# Side-chain requirements of a minibinder against a TRAF3-like protein

A tyrosine on a loop of the target was the most distinctive residue of the site, offering an aromatic ring in a largely polar neighbourhood. The target was TNF receptor-associated factor 3-like isoform X1 from Malacalcyonacea, possibly a single domain of it, and the binder was a 90-residue minibinder. All structures and effects described here were computed rather than measured, and real binding may differ.

Target sequence: MPGTKITPEDRKKIDKKFICTSCDMLLCTPMQTQCGHLMCFACLQTLLESSNPRCPTDGTVLEKEKVYTDAFTKRELNGLCLHCTNQGCPWHDTYEALKVSYGGKKEM

Starting binder: SRRVRRELERHGVRLDLGADLDDQGRPEFGARLSFPPDLSPADRDRVSSVVAPRVRRNRRAFRAAVREARRRGVELTPESLWEELRRAVQ

Here is the predicted structure of the unmutated complex.
């Protein structure tokens, strides 16, 4: 799945490293490229399936054997406190909790 | 190996390994390289190439440790998976 939309206010507060370099949204299942950039699992898979898979930030030719799930960043992401993005929704909780509450929807 | 450690030190790169449960409750192995901001993309790629075999061996060791933990009846949680990872790759 590509990343998750977040409110502009939450985006200002969140470390920029948590924003996917491909889809420009909050990371969902963070993958680290061999050049040290973070992408969503789905975004990276789409890129690796292309004819010339290059990192969007620096052009490094990506190799599947050199990219991994970043479990450290994943744990950090799941603990971020975020606001619901639905209009009029006052809810806020951890990213992990919000994903469960919306039945797997990416909108907050 | 000492070659991987030396290469990481030469370039100021840190390798961290991690473990978690995925969204379906399955054990998941992961890795993170932390690069100095001024390290070139080419040097980053070179370090990653040197490190990749080490990470593969660590992933295999982690998977073996998880199988052993299951045989002992250990409940698989993020915390217990991190302990199995630490033991497997020391």
């Amino acid at each position: 799945m590509p990343g998750t939309k977040i409110t502009p206010e939450d985006r200002k507060k969140i470390d920029k490293k948590f924003i996917c370099t491909s889809c420009d949204m909050l990371l969902c299942t963070p993958m680290q490229t061999q050049c040290g950039h973070l992408m969503c699992f789905a975004c990276l898979q789409t890129l690796l399936e292309s004819s010339n898979p290059r990192c969007p930030t620096d052009g490094t030719v990506l190799e599947k054997e050199k990219v991994y799930t970043d479990a450290f960043t994943k744990r950090e992401l799941n603990g971020l406190c975020l606001h619901c993005t639905n209009q009029g929704c006052p809810w806020h909780d951890t990213y992990e909790a919000l994903k469960v509450s919306y039945g797997g929807k990416k909108e907050m | 190996s000492r070659r991987v450690r030396r290469e990481l030190e030469r370039h100021g790169v840190r390798l961290d390994l991690g473990a978690d449960l995925d969204d379906q409750g399955r054990p998941e192995f992961g890795a993170r390289l932390s690069f100095p901001p001024d390290l070139s993309p080419a040097d980053r790629d070179r370090v990653s190439s040197v490190v990749a075999p080490r990470v593969r061996r660590n992933r295999r060791a982690f998977r073996a440790a998880v199988r052993e933990a299951r045989r002992r009846g250990v409940e698989l949680t993020p915390e217990s998976l991190w302990e199995e990872l630490r033991r497997a790759v020391q």

In the starting model, the binder's second strand made backbone hydrogen bonds to target T69 and Q32. Its second helix lay against target Q34, C35, D58, K66 and Y68, while its first strand and third helix reached target F72, K74 and R75. Each variant was made from, and compared with, the best design so far, termed the reference.

## 1. S48→V

The S48→V variant was predicted to leave the binder far less able to bind the target. In the second helix, S48 had rested against target Q34 and hydrogen-bonded to its backbone. Valine has no hydroxyl to make that bond, which may have mattered in this sequence, but the variant could not be placed reliably on the target. The starting design remained the reference.

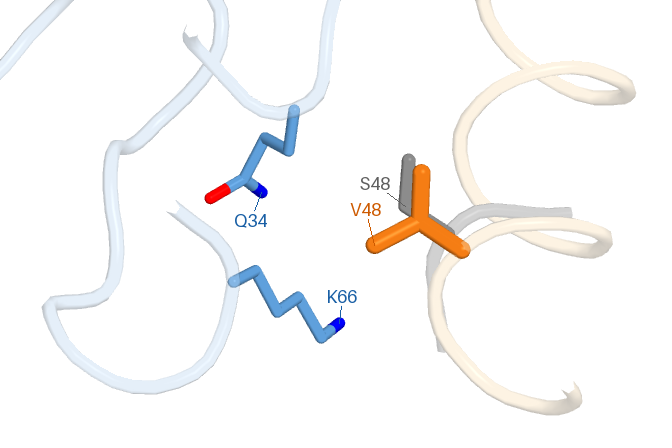
The S48→V mutation, with the old side chain in gray, the new one in orange, and target Q34 and K66 in blue. Dashes in these pictures mark polar contacts in a single prediction; the text goes by what most predictions agree on, which may be fewer bonds.

## 2. E28→K and E79→P

With E28→K and E79→P on the binder, predicted affinity decreased sharply. E28, in the second strand, had contacted target T69 and formed a salt bridge with target K74, whereas E79, in the third helix, had no persistent partner on the target. No dependable complex emerged. Lysine could have repelled K74 and proline could have distorted the helix, but their effects could not be separated.

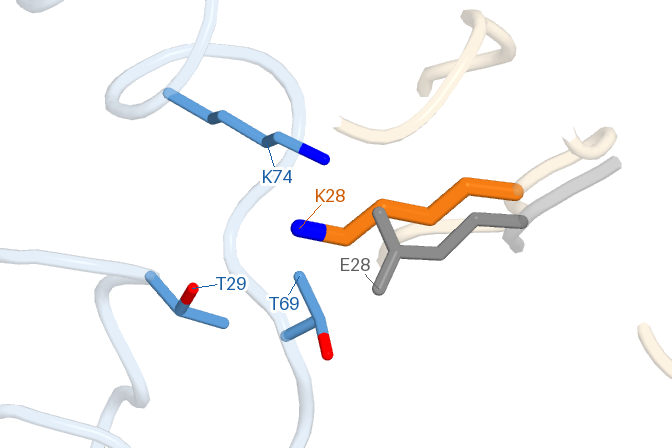
E28→K near target T29, T69 and K74, with the variant superimposed on the earlier design's pose.

## 3. P41→I

In the presence of P41→I, modelled binding appeared essentially unaffected. Proline, early in the second helix, had lain against target D58. Isoleucine kept that contact and also reached target C35, while binder D45 lost its contact with target T60. Gain and loss may have cancelled, and the mutation was not retained.

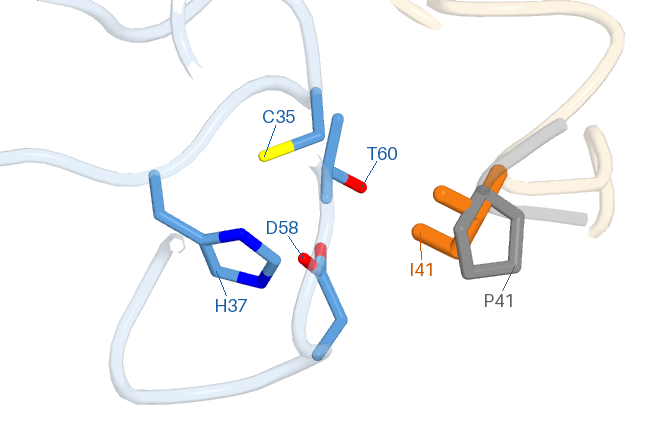
P41→I beside target C35, H37, D58 and T60.

## 4. L33→F

For the L33→F variant, predicted affinity rose relative to the reference. Leucine, in the second strand, had contributed a backbone hydrogen bond to target Q32. Phenylalanine preserved it and added packing against target Y68, suggesting that the larger aromatic side chain reached a ring that leucine had left unused. This variant became the reference.

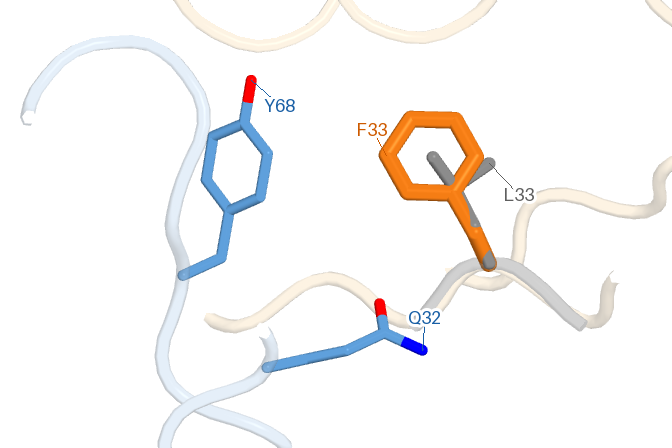
L33→F with target Q32 and Y68.

## 5. S49→A

The S49→A variant was expected to be less able to bind the target. The serine, in the second helix, had hydrogen-bonded to target K66, which alanine only grazed. Binder D20 gained packing and a salt bridge with target K74, but these apparently did not make up for the missing hydroxyl. Serine was kept.

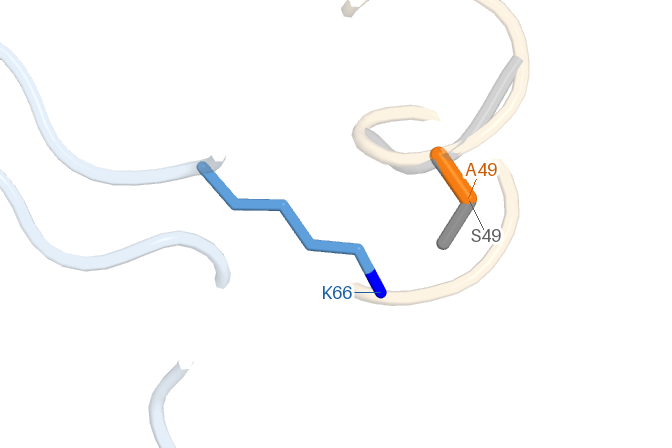
S49→A next to target K66.

## 6. S48→V

With S48→V on the binder that now carried F33, computed affinity increased. Valine gave up the serine's hydrogen bond to the backbone of target Q34 and lay against both Q34 and target K66, plausibly using the aliphatic parts of these polar side chains. Binder D45 also gained packing against Q34, while binder F35 lost contact with target C35.

The same mutation had been strongly unfavorable in the starting design, and the two backgrounds differed only at position 33. Perhaps F33 secured the interface enough for the serine's bond to become dispensable. The new reference carried both L33→F and S48→V.

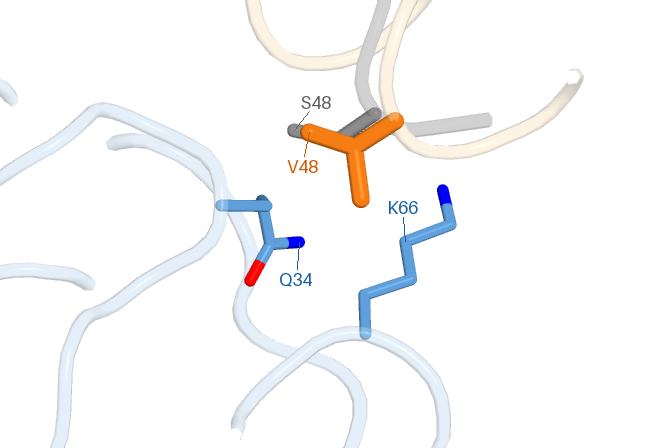
S48→V shown with target Q34 and K66.

## 7. D20→W

In the presence of D20→W, predicted binding was greatly diminished. D20, in the first strand, had made only glancing contact with target R75, yet with tryptophan the binder's placement became uncertain. So marginal a contact did not explain the result, although the bulky indole may have been hard to accommodate. The mutation was discarded.

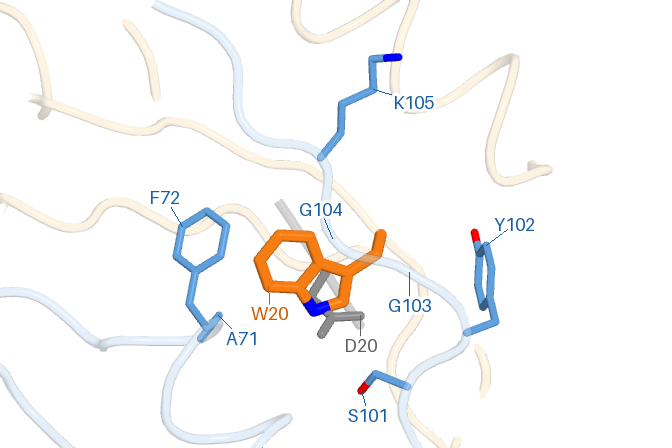
D20→W with target A71, F72 and the stretch from S101 to K105.

## 8. R44→H

For the R44→H variant, computed affinity fell steeply. From the second helix, arginine had lain against target C35 and hydrogen-bonded to its backbone. Histidine is shorter and mostly uncharged, and probably could not reproduce this arrangement. The variant had no well-defined binding mode, and the reference stood.

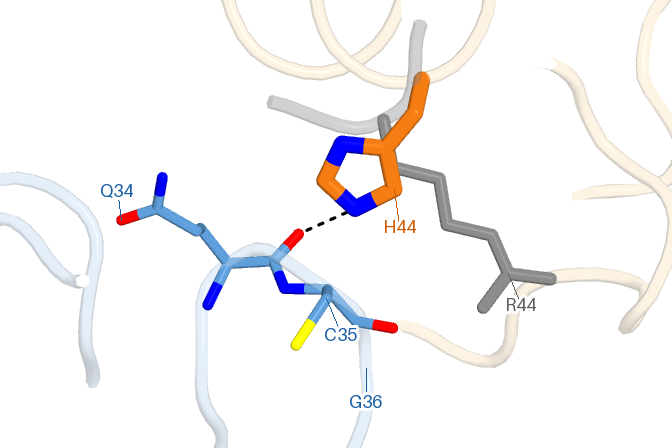
R44→H near target Q34, C35 and G36.

## 9. A31→L

The A31→L variant was predicted to be far less able to bind the target. Like alanine, leucine contacted target Y68 and kept the second strand's main-chain hydrogen bond to the backbone of target T69, so the contacts did not account for the loss. One possibility is that a larger side chain strained the fit where the two backbones met. Alanine was retained.

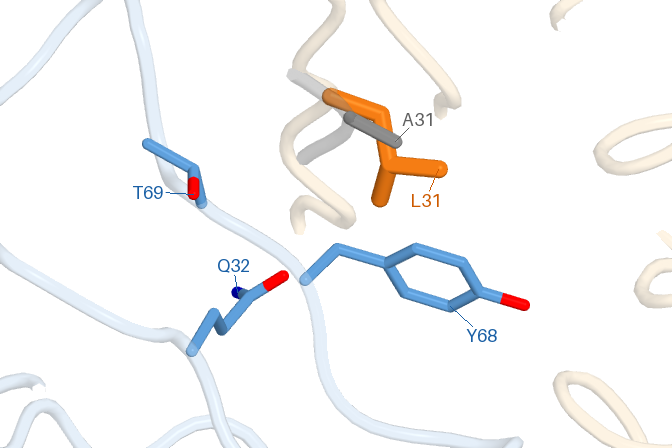
A31→L beside target Q32, Y68 and T69.

## 10. R44→Y

With R44→Y on the binder, expected affinity decreased greatly. No reliable complex was obtained in which tyrosine could replace the arginine's hydrogen bond and packing at target C35. As with histidine, a rigid ring seemed a poor substitute for a flexible chain ending in hydrogen-bond donors, and the reference was unchanged.

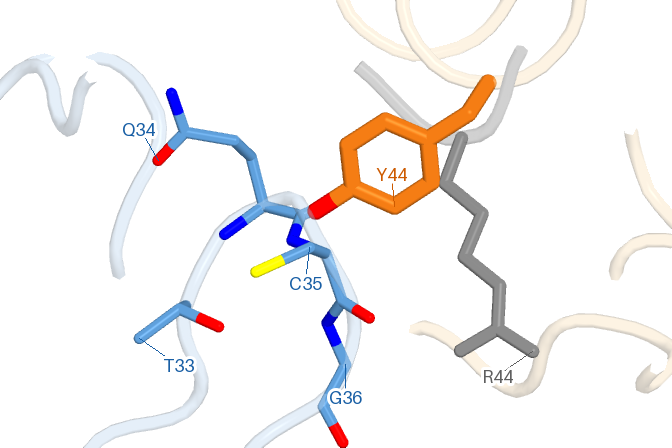
R44→Y near target T33, Q34, C35 and G36, with the variant overlaid on the earlier design's pose.

## 11. P41→A

In the presence of P41→A, modelled binding appeared much the same. Alanine exchanged the proline's packing against target D58 for faint contacts with target C35, D58 and T60. Since isoleucine had also been neutral, packing at this position probably contributed little. Proline stayed in the reference.

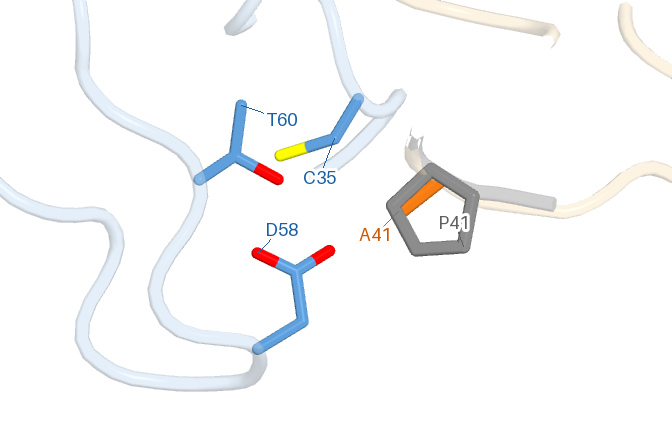
P41→A with target C35, D58 and T60.

## 12. A52→F

For the A52→F variant, predicted affinity fell far below that of the reference. Alanine, in the second helix, had only brushed target E65 and Y68. The phenylalanine variant could not be positioned with confidence, possibly because the space between helix and target did not admit a rigid ring. It was not carried forward.

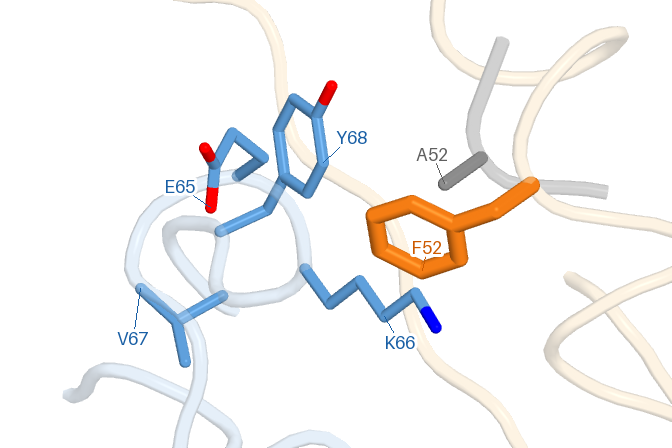
A52→F facing target E65, K66, V67 and Y68.

## 13. D45→H

The D45→H variant was expected to leave the binder much less able to bind the target. The aspartate, in the second helix, had formed a salt bridge with target K66 despite lying near the like charge of target E63. Histidine kept the hydrogen bond and packing with target Q34 and reached target T60, but the salt bridge disappeared, as did the contact between binder V48 and K66.

Elsewhere, binder D20 and R32 gained salt bridges to target K74 and D70, respectively, and binder E28 gained a hydrogen bond to target T69. Engaging K66 thus seemed to matter more than these additions, and aspartate was kept.

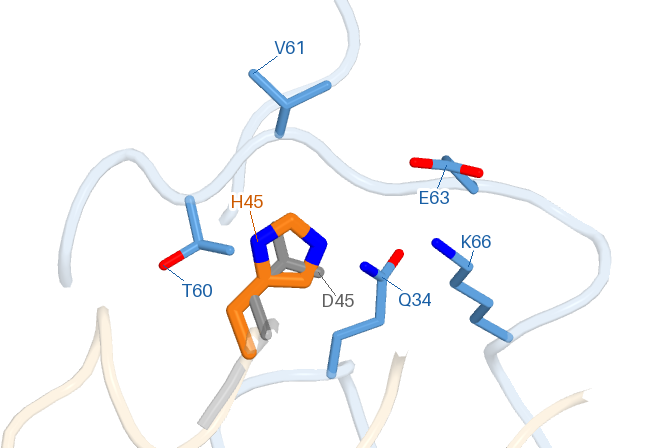
D45→H among target Q34, T60, V61, E63 and K66.

## 14. S49→L

With S49→L on the binder, computed affinity decreased sharply. Leucine lay against target K66 but could not hydrogen-bond to it as serine had, and a new salt bridge between binder D20 and target K74 again failed to compensate. Both a small and a large nonpolar replacement had now fared worse, pointing to the hydroxyl as the useful feature. S49 remained.

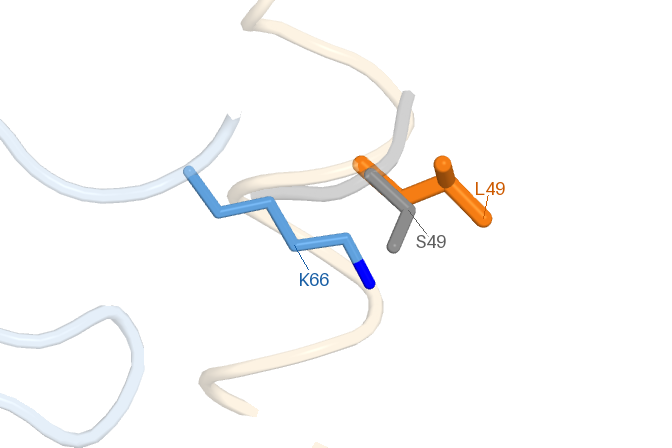
S49→L alongside target K66.

## 15. A52→L

In the presence of A52→L, predicted binding appeared largely unaffected. Leucine fitted against target E65, K66 and Y68, a surface that alanine had scarcely reached. Binder D20 gained packing and a salt bridge with target K74, and binder E28 a hydrogen bond to target T69, while binder D45 lost its hydrogen bond to target Q34. Leucine may have adapted to the space better than phenylalanine, but the added contacts brought no clear benefit and it was not adopted.

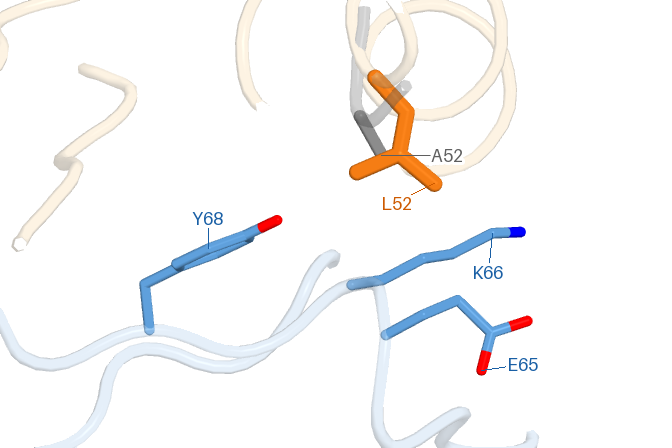
A52→L with target E65, K66 and Y68.

## 16. R56→A and W82→E

For the variant combining R56→A and W82→E, predicted affinity rose. R56, in the second helix, had rested against target E65 and hydrogen-bonded to its backbone, whereas alanine made no lasting contact. W82, in the third helix, had lain against target F72, whereas glutamate only skimmed target R75.

The loss of contacts did not explain the improvement. A more negative binder may have suited the basic patch around target K74 and R75, but neither mutation was examined alone, so neither could be credited. Both entered the reference.

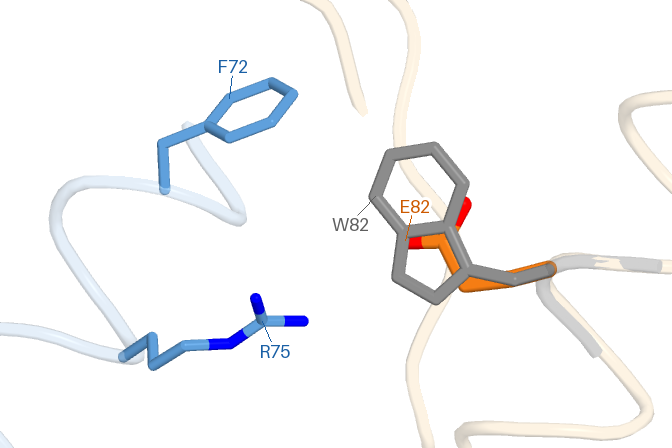
W82→E near target F72 and R75.

## 17. A31→E

The A31→E variant was predicted to be far less able to bind the target. Alanine had sat against target Y68, with its backbone bonded to that of target T69, but glutamate gave no trustworthy complex. Together with the leucine result, this suggested a size limit, perhaps compounded here by the cost of burying a charge. The reference kept A31.

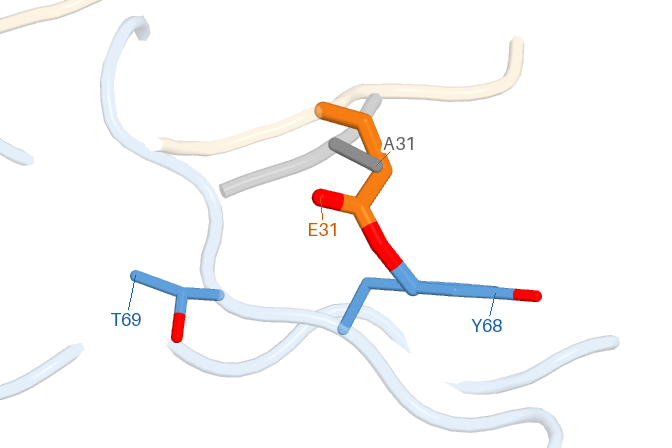
A31→E beside target Y68 and T69.

## 18. R44→E

With R44→E on the binder, modelled affinity decreased greatly. The bound arrangement became uncertain, and a carboxylate could not be expected to donate the hydrogen bond that arginine had made to the backbone of target C35. Histidine and tyrosine had also fared poorly, so charge reversal was unlikely to be the whole explanation. Arginine was retained.

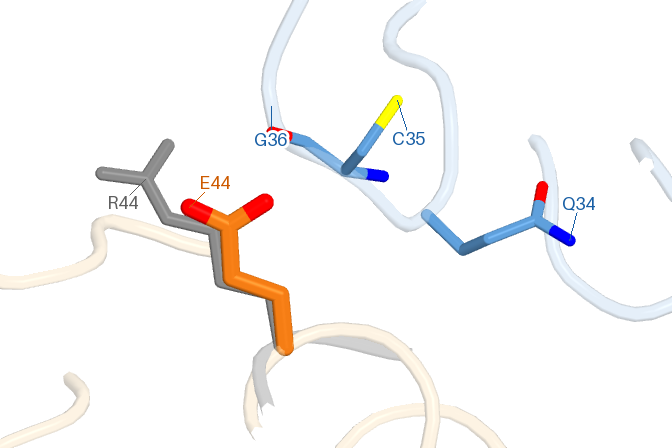
R44→E near target Q34, C35 and G36, with the variant placed on the earlier design's pose.

## 19. D23→R

For the D23→R variant, predicted affinity stayed about level. The aspartate, in a binder loop, had lightly touched target T29 and K99, and arginine made similarly slight contact with target C28. The position seemed too peripheral for its charge to matter, and the reference was unchanged.

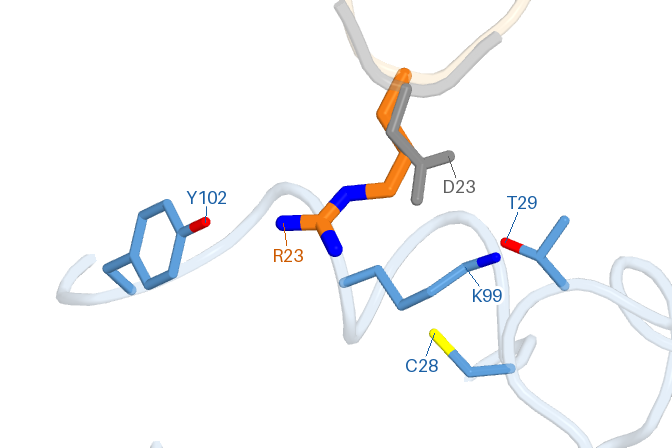
D23→R with target C28, T29, K99 and Y102.

## The resulting design and the target's preferences

The best design overall was variant 16, which carried L33→F, S48→V, R56→A and W82→E and was predicted to bind far better than the starting design.

Final binder: SRRVRRELERHGVRLDLGADLDDQGRPEFGARFSFPPDLSPADRDRVVSVVAPRVARNRRAFRAAVREARRRGVELTPESLEEELRRAVQ

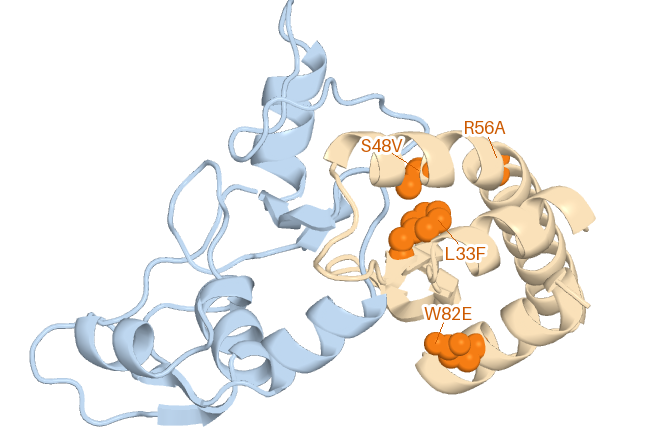
The whole final complex, with the target in pale blue, the binder in pale orange and the side chains that differ from the start as orange spheres.

The predictions favored a binder whose second strand bonded through its backbone to target T69 and Q32, with a small side chain at position 31 and an aromatic one at 33 meeting target Y68. Along the second helix, they favored arginine at 44 for the backbone of target C35, and aspartate at 45 and serine at 49 for target K66. Valine at 48 suited target Q34 and K66, but only once F33 was present. Binder D16 and R32 against target F72, binder E28 paired with target K74, and binder V55 against target Y68 also persisted, although none was varied alone.

Binder positions 23 and 41 tolerated the replacements tried, and the contacts of R56 and W82 could be given up together. The predictions disfavored enlarging A31, placing a bulky aromatic residue at 20 or 52, replacing R44, and combining lysine at 28 with proline at 79. They also disfavored giving up the polar bonds to target K66, even when new contacts formed elsewhere.